Editing a helical minibinder against a metal-sensitive transcriptional regulator

A histidine stands on one helix of the target, along a surface of leucines, valines and alanines bordered by charged side chains. The target is a metal-sensitive transcriptional regulator from Desulfovibrionaceae, and the binder was a helical minibinder of 76 residues. All structures and outcomes here were computed, so they are a model's predictions of binding rather than measurements.

Target sequence: MKKNASKNSVGDEVRGSSSQHYDPRAGQTQRGGDGAAQDEAPKLDDLQKDVLSRLKRIEGQVRGIQGMVRQGKECEDILIQVKAVSSALKSTTRQVLRRYVRTCHTRAVNAETEEEAAAQLEKTVKILTDFLDK

Starting binder: SIRAEYLRIMKGFFRDMKRILKNRGTKKGVRLLKELFADFLKKFNAAPPKDVLYVIFSFLYKVIILFDQLDKEANQ

Structure prediction before any mutation:
């Protein structure tokens, strides 16, 4: 079927979602080590790197909120920042879901029976319906 | 071909999904997704062929991107 000519086989860092195309092969190049043997450091794919970057930013925002509370800032100002963190977490969840869909697709394609493949599709749809809206 | 048929079906549903999310909100979009795939899973009681699976999973990925884009637009 259609595979987009996605170019993200390199796990390097363009921030922000430069991937506008689904690439079902991106996760399959992460089987570890190009011989650099960096102590079995995890070989993170593009979606994992994006999630970590987003979480690092959220951590800083939360530390900022802690400072605002300690300083006695107005509740409205604190709540505005809480809302920003909530929105960032929602967007981060969507990146986790994108990786989940990629993983389930790989499992469905590699399934030994068509019944197992259908079960992976059903799991994928259920997870999306449970978490897409939060 | 059956693949081409499913591409047409999924393109139509993606268009409907965009309209629903823009005009009615994400809860209605999730409901549409549930209803679509309840019907598909009944019809594929004997599991879809692998090239149909590629089309379906590609669509599911695009739905996630669409939800993320609409959240970004709502925050602007």
């Amino acid at each position: 079927m259609k595979k987009n000519a996605s170019k993200n086989s390199v796990g390097d860092e363009v921030r922000g979602s430069s991937s506008q195309h689904y690439d079902p092969r991106a996760g399959q190049t992460q089987r570890g080590g190009d011989g650099a043997a960096q102590d079995e450091a995890p070989k993170l794919d593009d979606l994992q790197k994006d999630v970590l970057s987003r979480l690092k930013r959220i951590e800083g925002q939360v530390r900022g909120i802690q400072g605002m509370v300690r300083q006695g800032k107005e509740c409205e100002d604190i709540l505005i920042q809480v809302k920003a963190v909530s929105s960032a977490l929602k967007s981060t969840t969507r990146q986790v879901l994108r990786r989940y869909v990629r993983t389930c697709h790989t499992r469905a394609v590699n399934a030994e029976t068509e019944e197992e493949a259908a079960a992976q599709l059903e799991k994928t749809v259920k997870i999306l319906t449970d978490f897409l809206d939060k | 071909s059956i693949r081409a048929e499913y591409l047409r079906i999924m393109k139509g549903f993606f268009r409907d999904m965009k309209r629903i999310l823009k005009n009615r909100g994400t809860k209605k979009g999730v409901r549409l997704l549930k209803e679509l795939f309840a019907d598909f899973l009944k019809k594929f009681n004997a599991a879809p062929p692998k090239d149909v699976l590629y089309v379906i999973f590609s669509f599911l990925y695009k739905v996630i991107i669409l939800f993320d884009q609409l959240d970004k637009e709502a925050n602007q």

At the start, the binder's third helix lay along the target from K90 to V109, while its second helix met the target's E122, V125 and T129. Each step edited the incumbent, the best design so far, and was compared with it. Edited positions always belong to the binder.

Step 1. F67H, in the third helix, ranked worse. Phenylalanine had rested against the target's R94 and L132, with a backbone hydrogen bond to R94. Histidine touched both but bonded to the backbone of L132 instead, and the binder shifted, losing the hydrogen bond from its T26 to the target's D133. The greasier ring probably suited the leucine better.

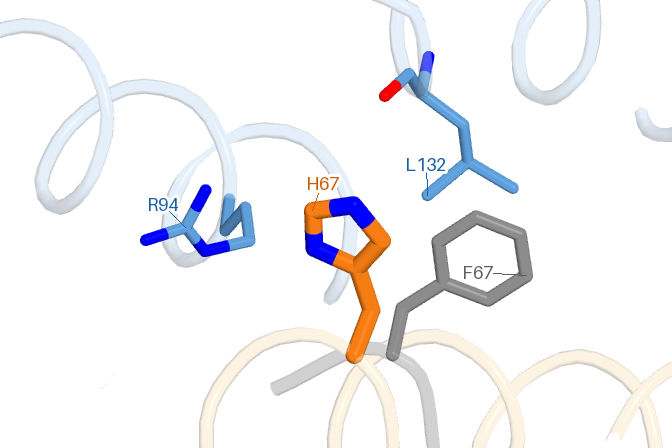
F67H beside the target's R94 and L132, with the old side chain gray, the new one orange and target residues blue. The close-ups each come from a single predicted structure, whose polar contacts are dashed; the description keeps to bonds found in a majority of the models.

Step 2. L60M, in the middle of the third helix, was predicted to be very harmful. Leucine had nestled against the target's T124, V125 and L128, whereas the methionine variant could not be placed reliably. Both residues are hydrophobic, so shape or methionine's flexibility may have mattered.

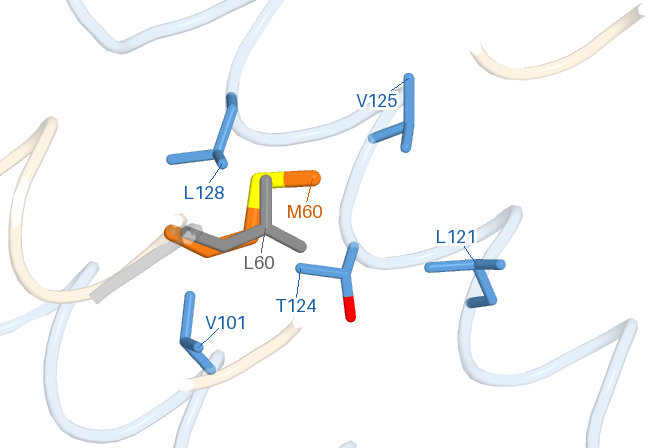
L60M with the target's V101, L121, T124, V125 and L128.

Step 3. With V63E, a turn further along, the design was expected to be a much weaker binder. Valine had only grazed the target's L132, and glutamate left the binding arrangement uncertain. A charge may have been costly near that leucine, or may have disturbed the binder's own core.

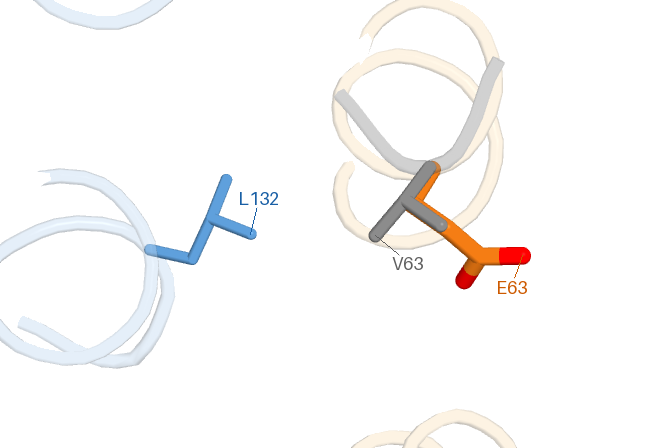
V63E near the target's L132.

Step 4. Y61G, also in the third helix, was predicted to be harmless. Tyrosine had leaned on the target's Y22 and R98 and hydrogen-bonded to the arginine, while glycine merely brushed V101. Removing the whole side chain changed little, suggesting that those contacts were dispensable. The incumbent stayed.

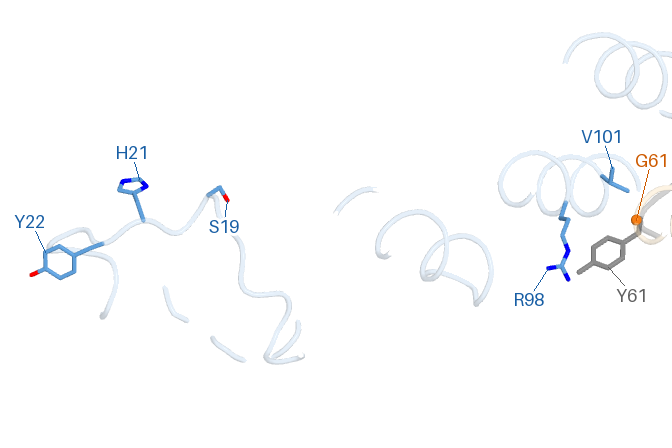
Y61G with the target's S19, H21, Y22, R98 and V101.

Step 5. F37Y, in the second helix, ranked about level and was not kept. The ring still covered the target's V125 and now reached E122 too. The added hydroxyl seemed tolerable at this border between nonpolar and charged surface.

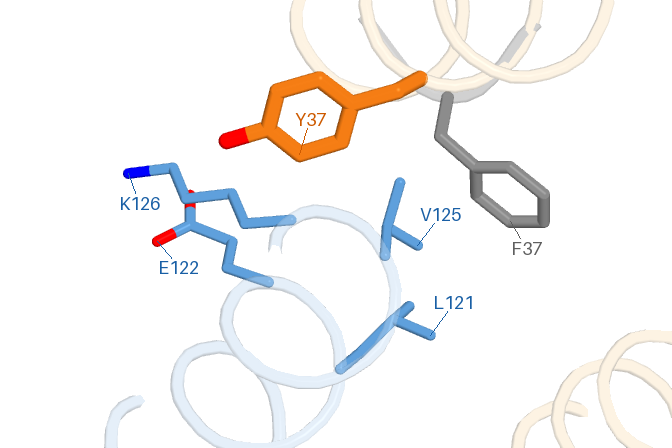
F37Y with the target's L121, E122, V125 and K126.

Step 6. I64K, in the third helix, ranked far worse. Isoleucine had filled a hollow formed by the target's L97, V101, L128 and L132 and flanked by R94 and R98. No dependable complex emerged with lysine, plausibly because it brought a charge into a greasy pocket, and a positive one next to arginines.

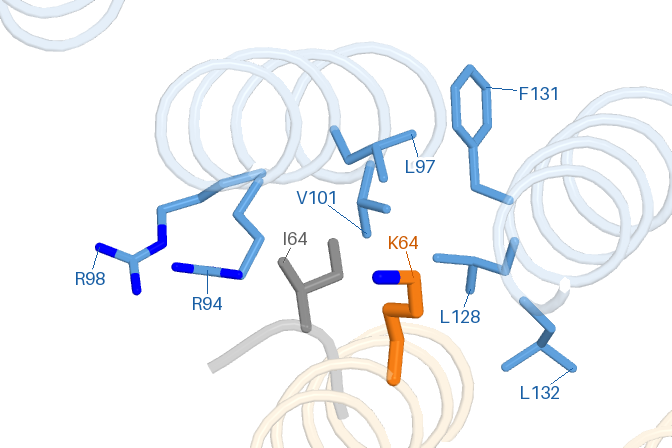
I64K among the target's R94, L97, R98, V101, L128, F131 and L132.

Step 7. I64K together with N75S, near the end of the same helix, was predicted to be very harmful. Asparagine had scarcely reached the target's S87, and the variant's position on the target was again unresolved. Lysine alone had done comparable damage, so the serine evidently offered no rescue.

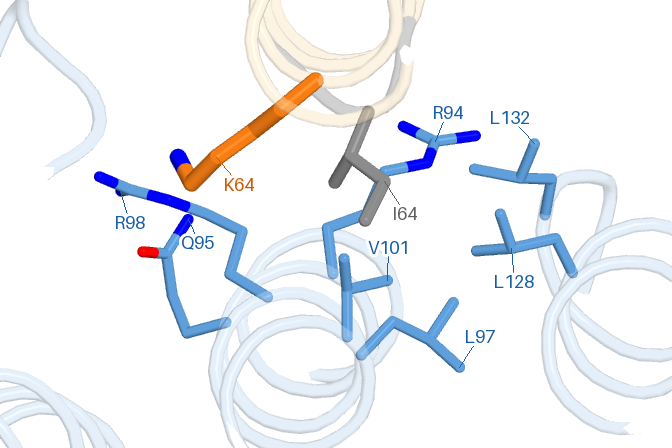
I64K, with the variant laid onto the earlier design's pose, among the target's R94, Q95, L97, R98, V101, L128 and L132.

Step 8. L33E, in the second helix, gave a design expected to be a weaker binder. Leucine had lain against the target's T129; glutamate gave that up and sat close to the target's D133. Repulsion between the acids probably contributed, although the binder's R24 gained a salt bridge to that aspartate.

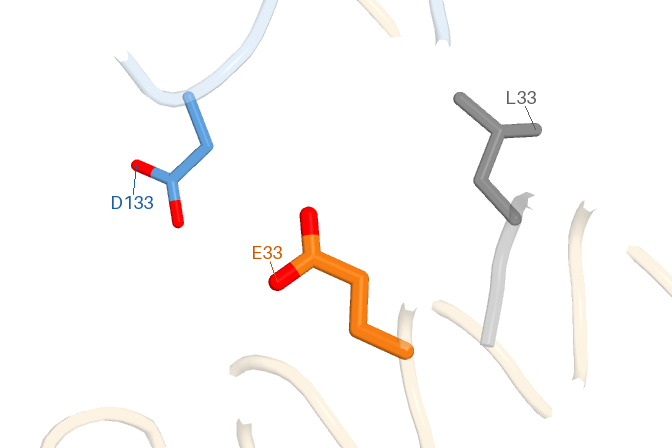
L33E near the target's D133, with the old binder laid onto the new pose.

Step 9. D16S, in the first helix, ranked better and became the incumbent. Neither aspartate nor serine made lasting contact with the target, so the interface did not explain the gain.

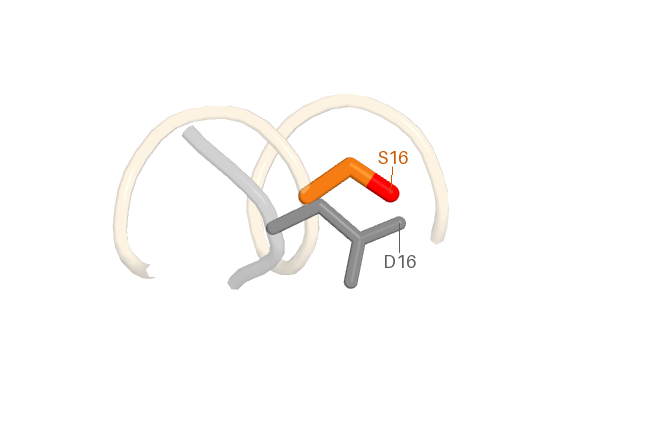
D16S, with no target residue close enough to be drawn.

Step 10. Y54H and Y61L, both in the third helix, were jointly predicted to be helpful and were carried forward. Histidine kept tyrosine's contact with the target's H105 and added a hydrogen bond to it. In the incumbent, Y61 had touched the target's V101 and R102 and bonded to the latter's backbone; leucine instead settled against Y22, R98 and V101. The binder's D68 also gained hydrogen bonds to the target's S91 and Q95. A polar partner for H105 and a compact hydrophobe beside V101 both made chemical sense, but neither edit was tested alone.

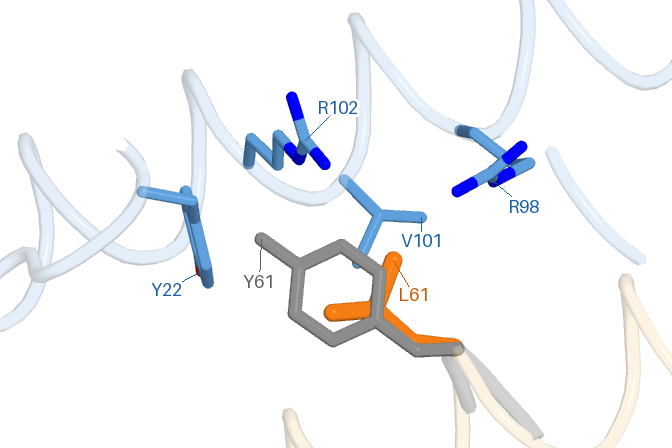
Y61L with the target's Y22, R98, V101 and R102, the old binder laid onto the new pose.

Step 11. V30N, in the second helix, ranked worse. Valine had packed against the target's T129, but asparagine only skimmed D133. The binder's L33 also left T129, and its T26 lost the bond to D133. In this arrangement, the threonine apparently favored nonpolar neighbors.

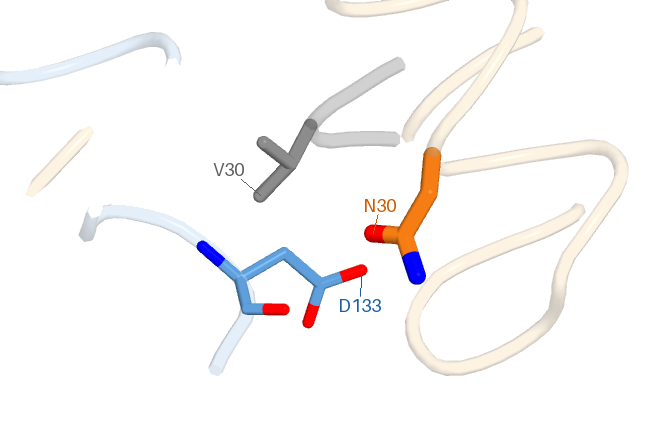
V30N near the target's D133, with the old binder laid onto the new pose.

Step 12. A46W in the second helix and L53K in the third produced a design expected to be a much weaker binder. Alanine had been just within reach of the target's E114, and tryptophan found no lasting partner. Lysine traded leucine's contact with the target's A108 for A117, A118 and a salt bridge to E114. The binder shifted, pulling its V30 and L33 off the target's T129. Either edit could have been responsible, and the new salt bridge did not make up the loss.

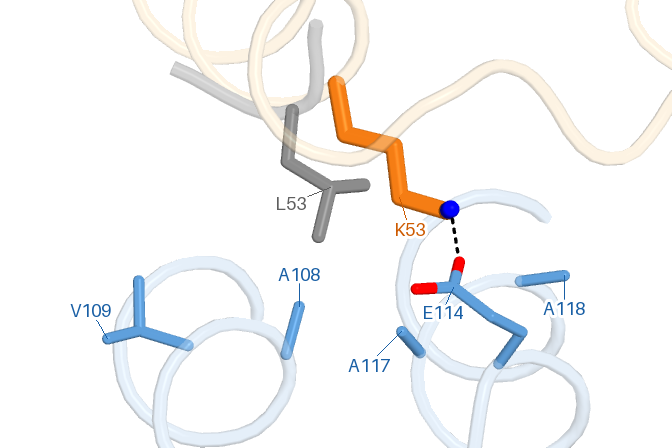
L53K with the target's A108, V109, E114, A117 and A118.

Step 13. I64E, in the third helix, was predicted to be very harmful. Glutamate formed salt bridges with the target's R94 and R98, yet lost isoleucine's contacts with L97, V101 and L132. With both charges having fared badly here, the pocket appeared to need hydrophobic filling more than charge pairing.

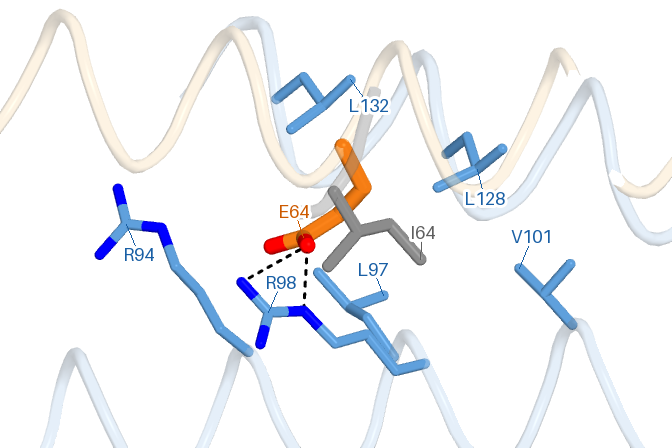
I64E among the target's R94, L97, R98, V101, L128 and L132.

Step 14. With Y6F, in the first helix, the design was expected to be a stronger binder, and it became the incumbent. Tyrosine had made no sustained contact, whereas phenylalanine lay across the target's A117, A118 and L121. The binder repositioned: its I2 reached the target's E114 and its I9 reached A118 and L121, while its T26, V30 and L33 let go of D133 and T129. Dropping the hydroxyl plausibly let the ring sit on this nonpolar patch, bringing the first helix into the interface.

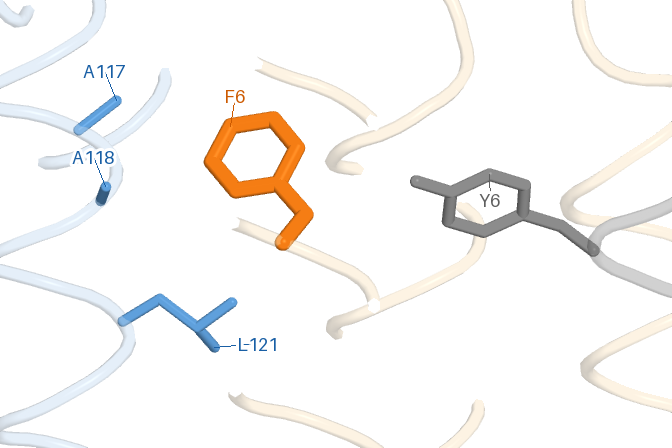
Y6F against the target's A117, A118 and L121, with the old binder laid onto the new pose.

Step 15. R8I and I9V, neighbors in the first helix, ranked far worse. Position 8 stayed clear of the target before and after. I9 had spanned the target's A118, L121, E122 and V125, and valine held none of them. The binder's F6 left the target's alanines, and the earlier contacts of T26, V30 and L33 returned. Valine may have been too short to anchor the helix, though R8I could have shared the blame.

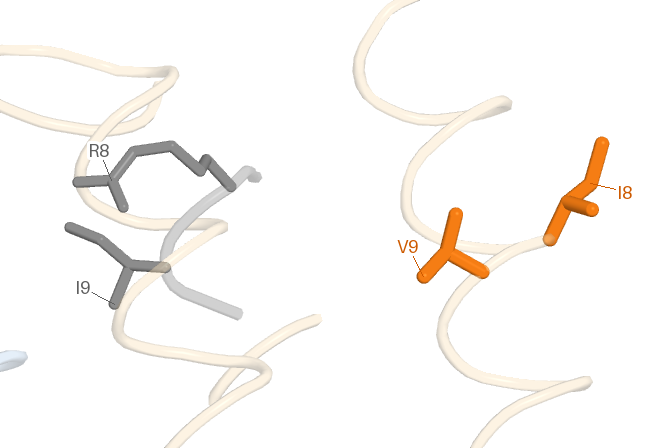
I9V and R8I, with the old binder laid onto the new pose and no target residue close enough to be drawn.

Step 16. L60F and L61S, in the third helix, were together predicted to be harmless, leaving the incumbent in place. Phenylalanine retained leucine's contacts with the target's V101, V125 and L128 and added L121 and T124. Serine lost R98 and hardly reached V101. The edits may have offset each other, although step 4 had suggested that position 61 was forgiving. Room for a ring at position 60, albeit in a later design, argued against size alone as methionine's problem.

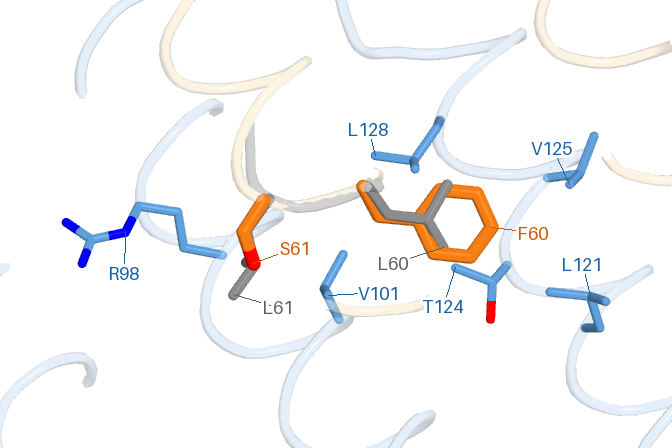
L60F and L61S with the target's R98, V101, L121, T124, V125 and L128.

Step 17. I56A, in the third helix, left the ranking essentially unchanged and was not adopted. Alanine still touched the target's L121, so isoleucine's extra bulk seemed unnecessary there.

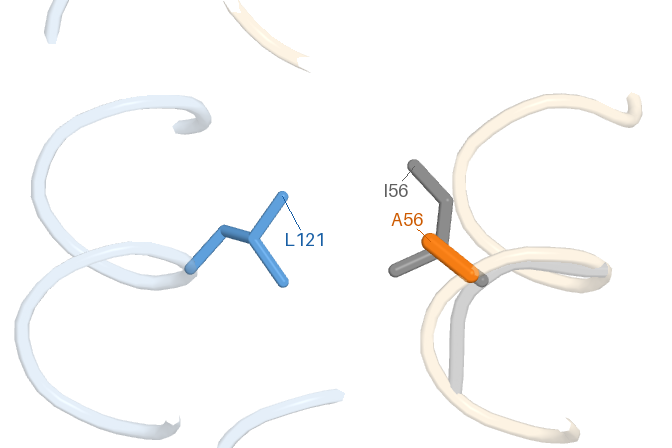
I56A beside the target's L121.

Step 18. I9Y, in the first helix, was predicted to be harmless but did not displace the incumbent. Tyrosine preserved contact with the target's A118, L121 and E122, lost V125 and hydrogen-bonded to E122. This fitted the idea that the position needed enough reach more than one exact shape.

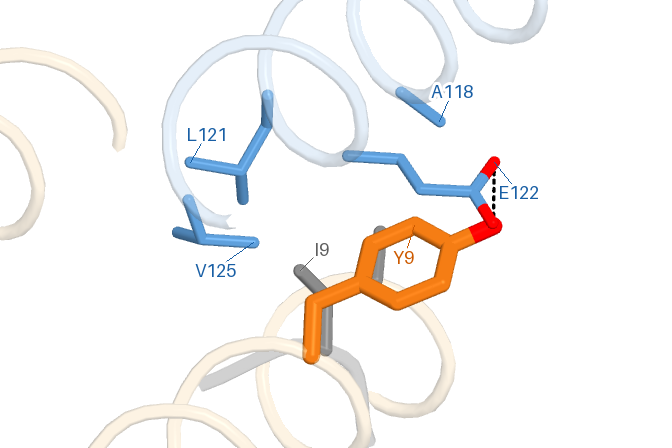
I9Y with the target's A118, L121, E122 and V125.

Step 19. F13L and I20V, both in the first helix, ranked on a par with the incumbent and were set aside. Leucine kept phenylalanine's contact with the target's V125 but not L128, and valine met D133 as isoleucine had. The binder's M17 gained the target's L132, perhaps compensating for the smaller side chains.

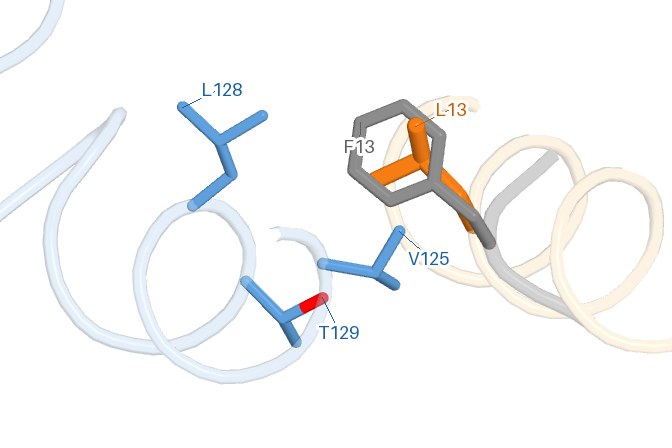
F13L with the target's V125, L128 and T129.

The best design overall came from step 14 and carried Y6F, D16S, Y54H and Y61L. It ranked far better than the start, with a confidently predicted interface built from its first and third helices.

Final binder: SIRAEFLRIMKGFFRSMKRILKNRGTKKGVRLLKELFADFLKKFNAAPPKDVLHVIFSFLLKVIILFDQLDKEANQ

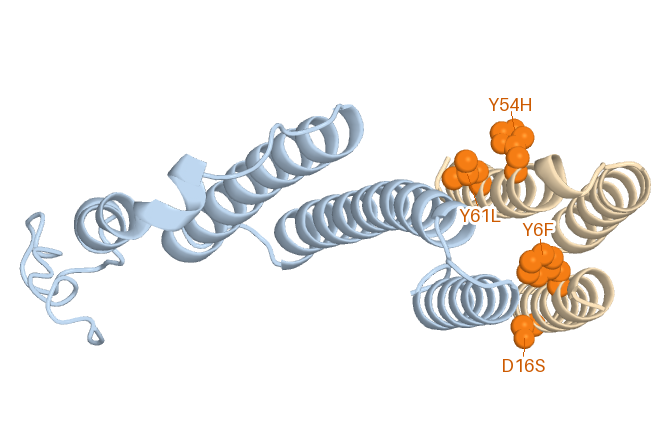
The final complex, with the target pale blue, the binder pale orange and the side chains that differ from the start as orange spheres.

For this target, the predictions favored a hydrophobic center. The binder's I64 filled the pocket by the target's L97, L128 and L132, with L60 beside it and F67 against R94 and L132. The binder's F57, never edited, spread from the target's V101 to T124. On the first helix, the favored design placed phenylalanine at position 6 over the target's A117, A118 and L121, and a side chain with isoleucine's reach at position 9. Polar pairing lay at the rim, where the binder's H54 met the target's H105, D68 and D71 met R94, D71 also met K90, and R24 met D133. Binder positions 56 and 61 tolerated small residues.

The predictions disfavored either charge at binder position 64, glutamate at 63, methionine at 60 and histidine at 67, as well as the pairs A46W with L53K and R8I with I9V. While the second helix faced the target, they also disfavored polar replacements at 30 and 33. Salt bridges gained at the expense of nonpolar packing were not predicted to improve binding.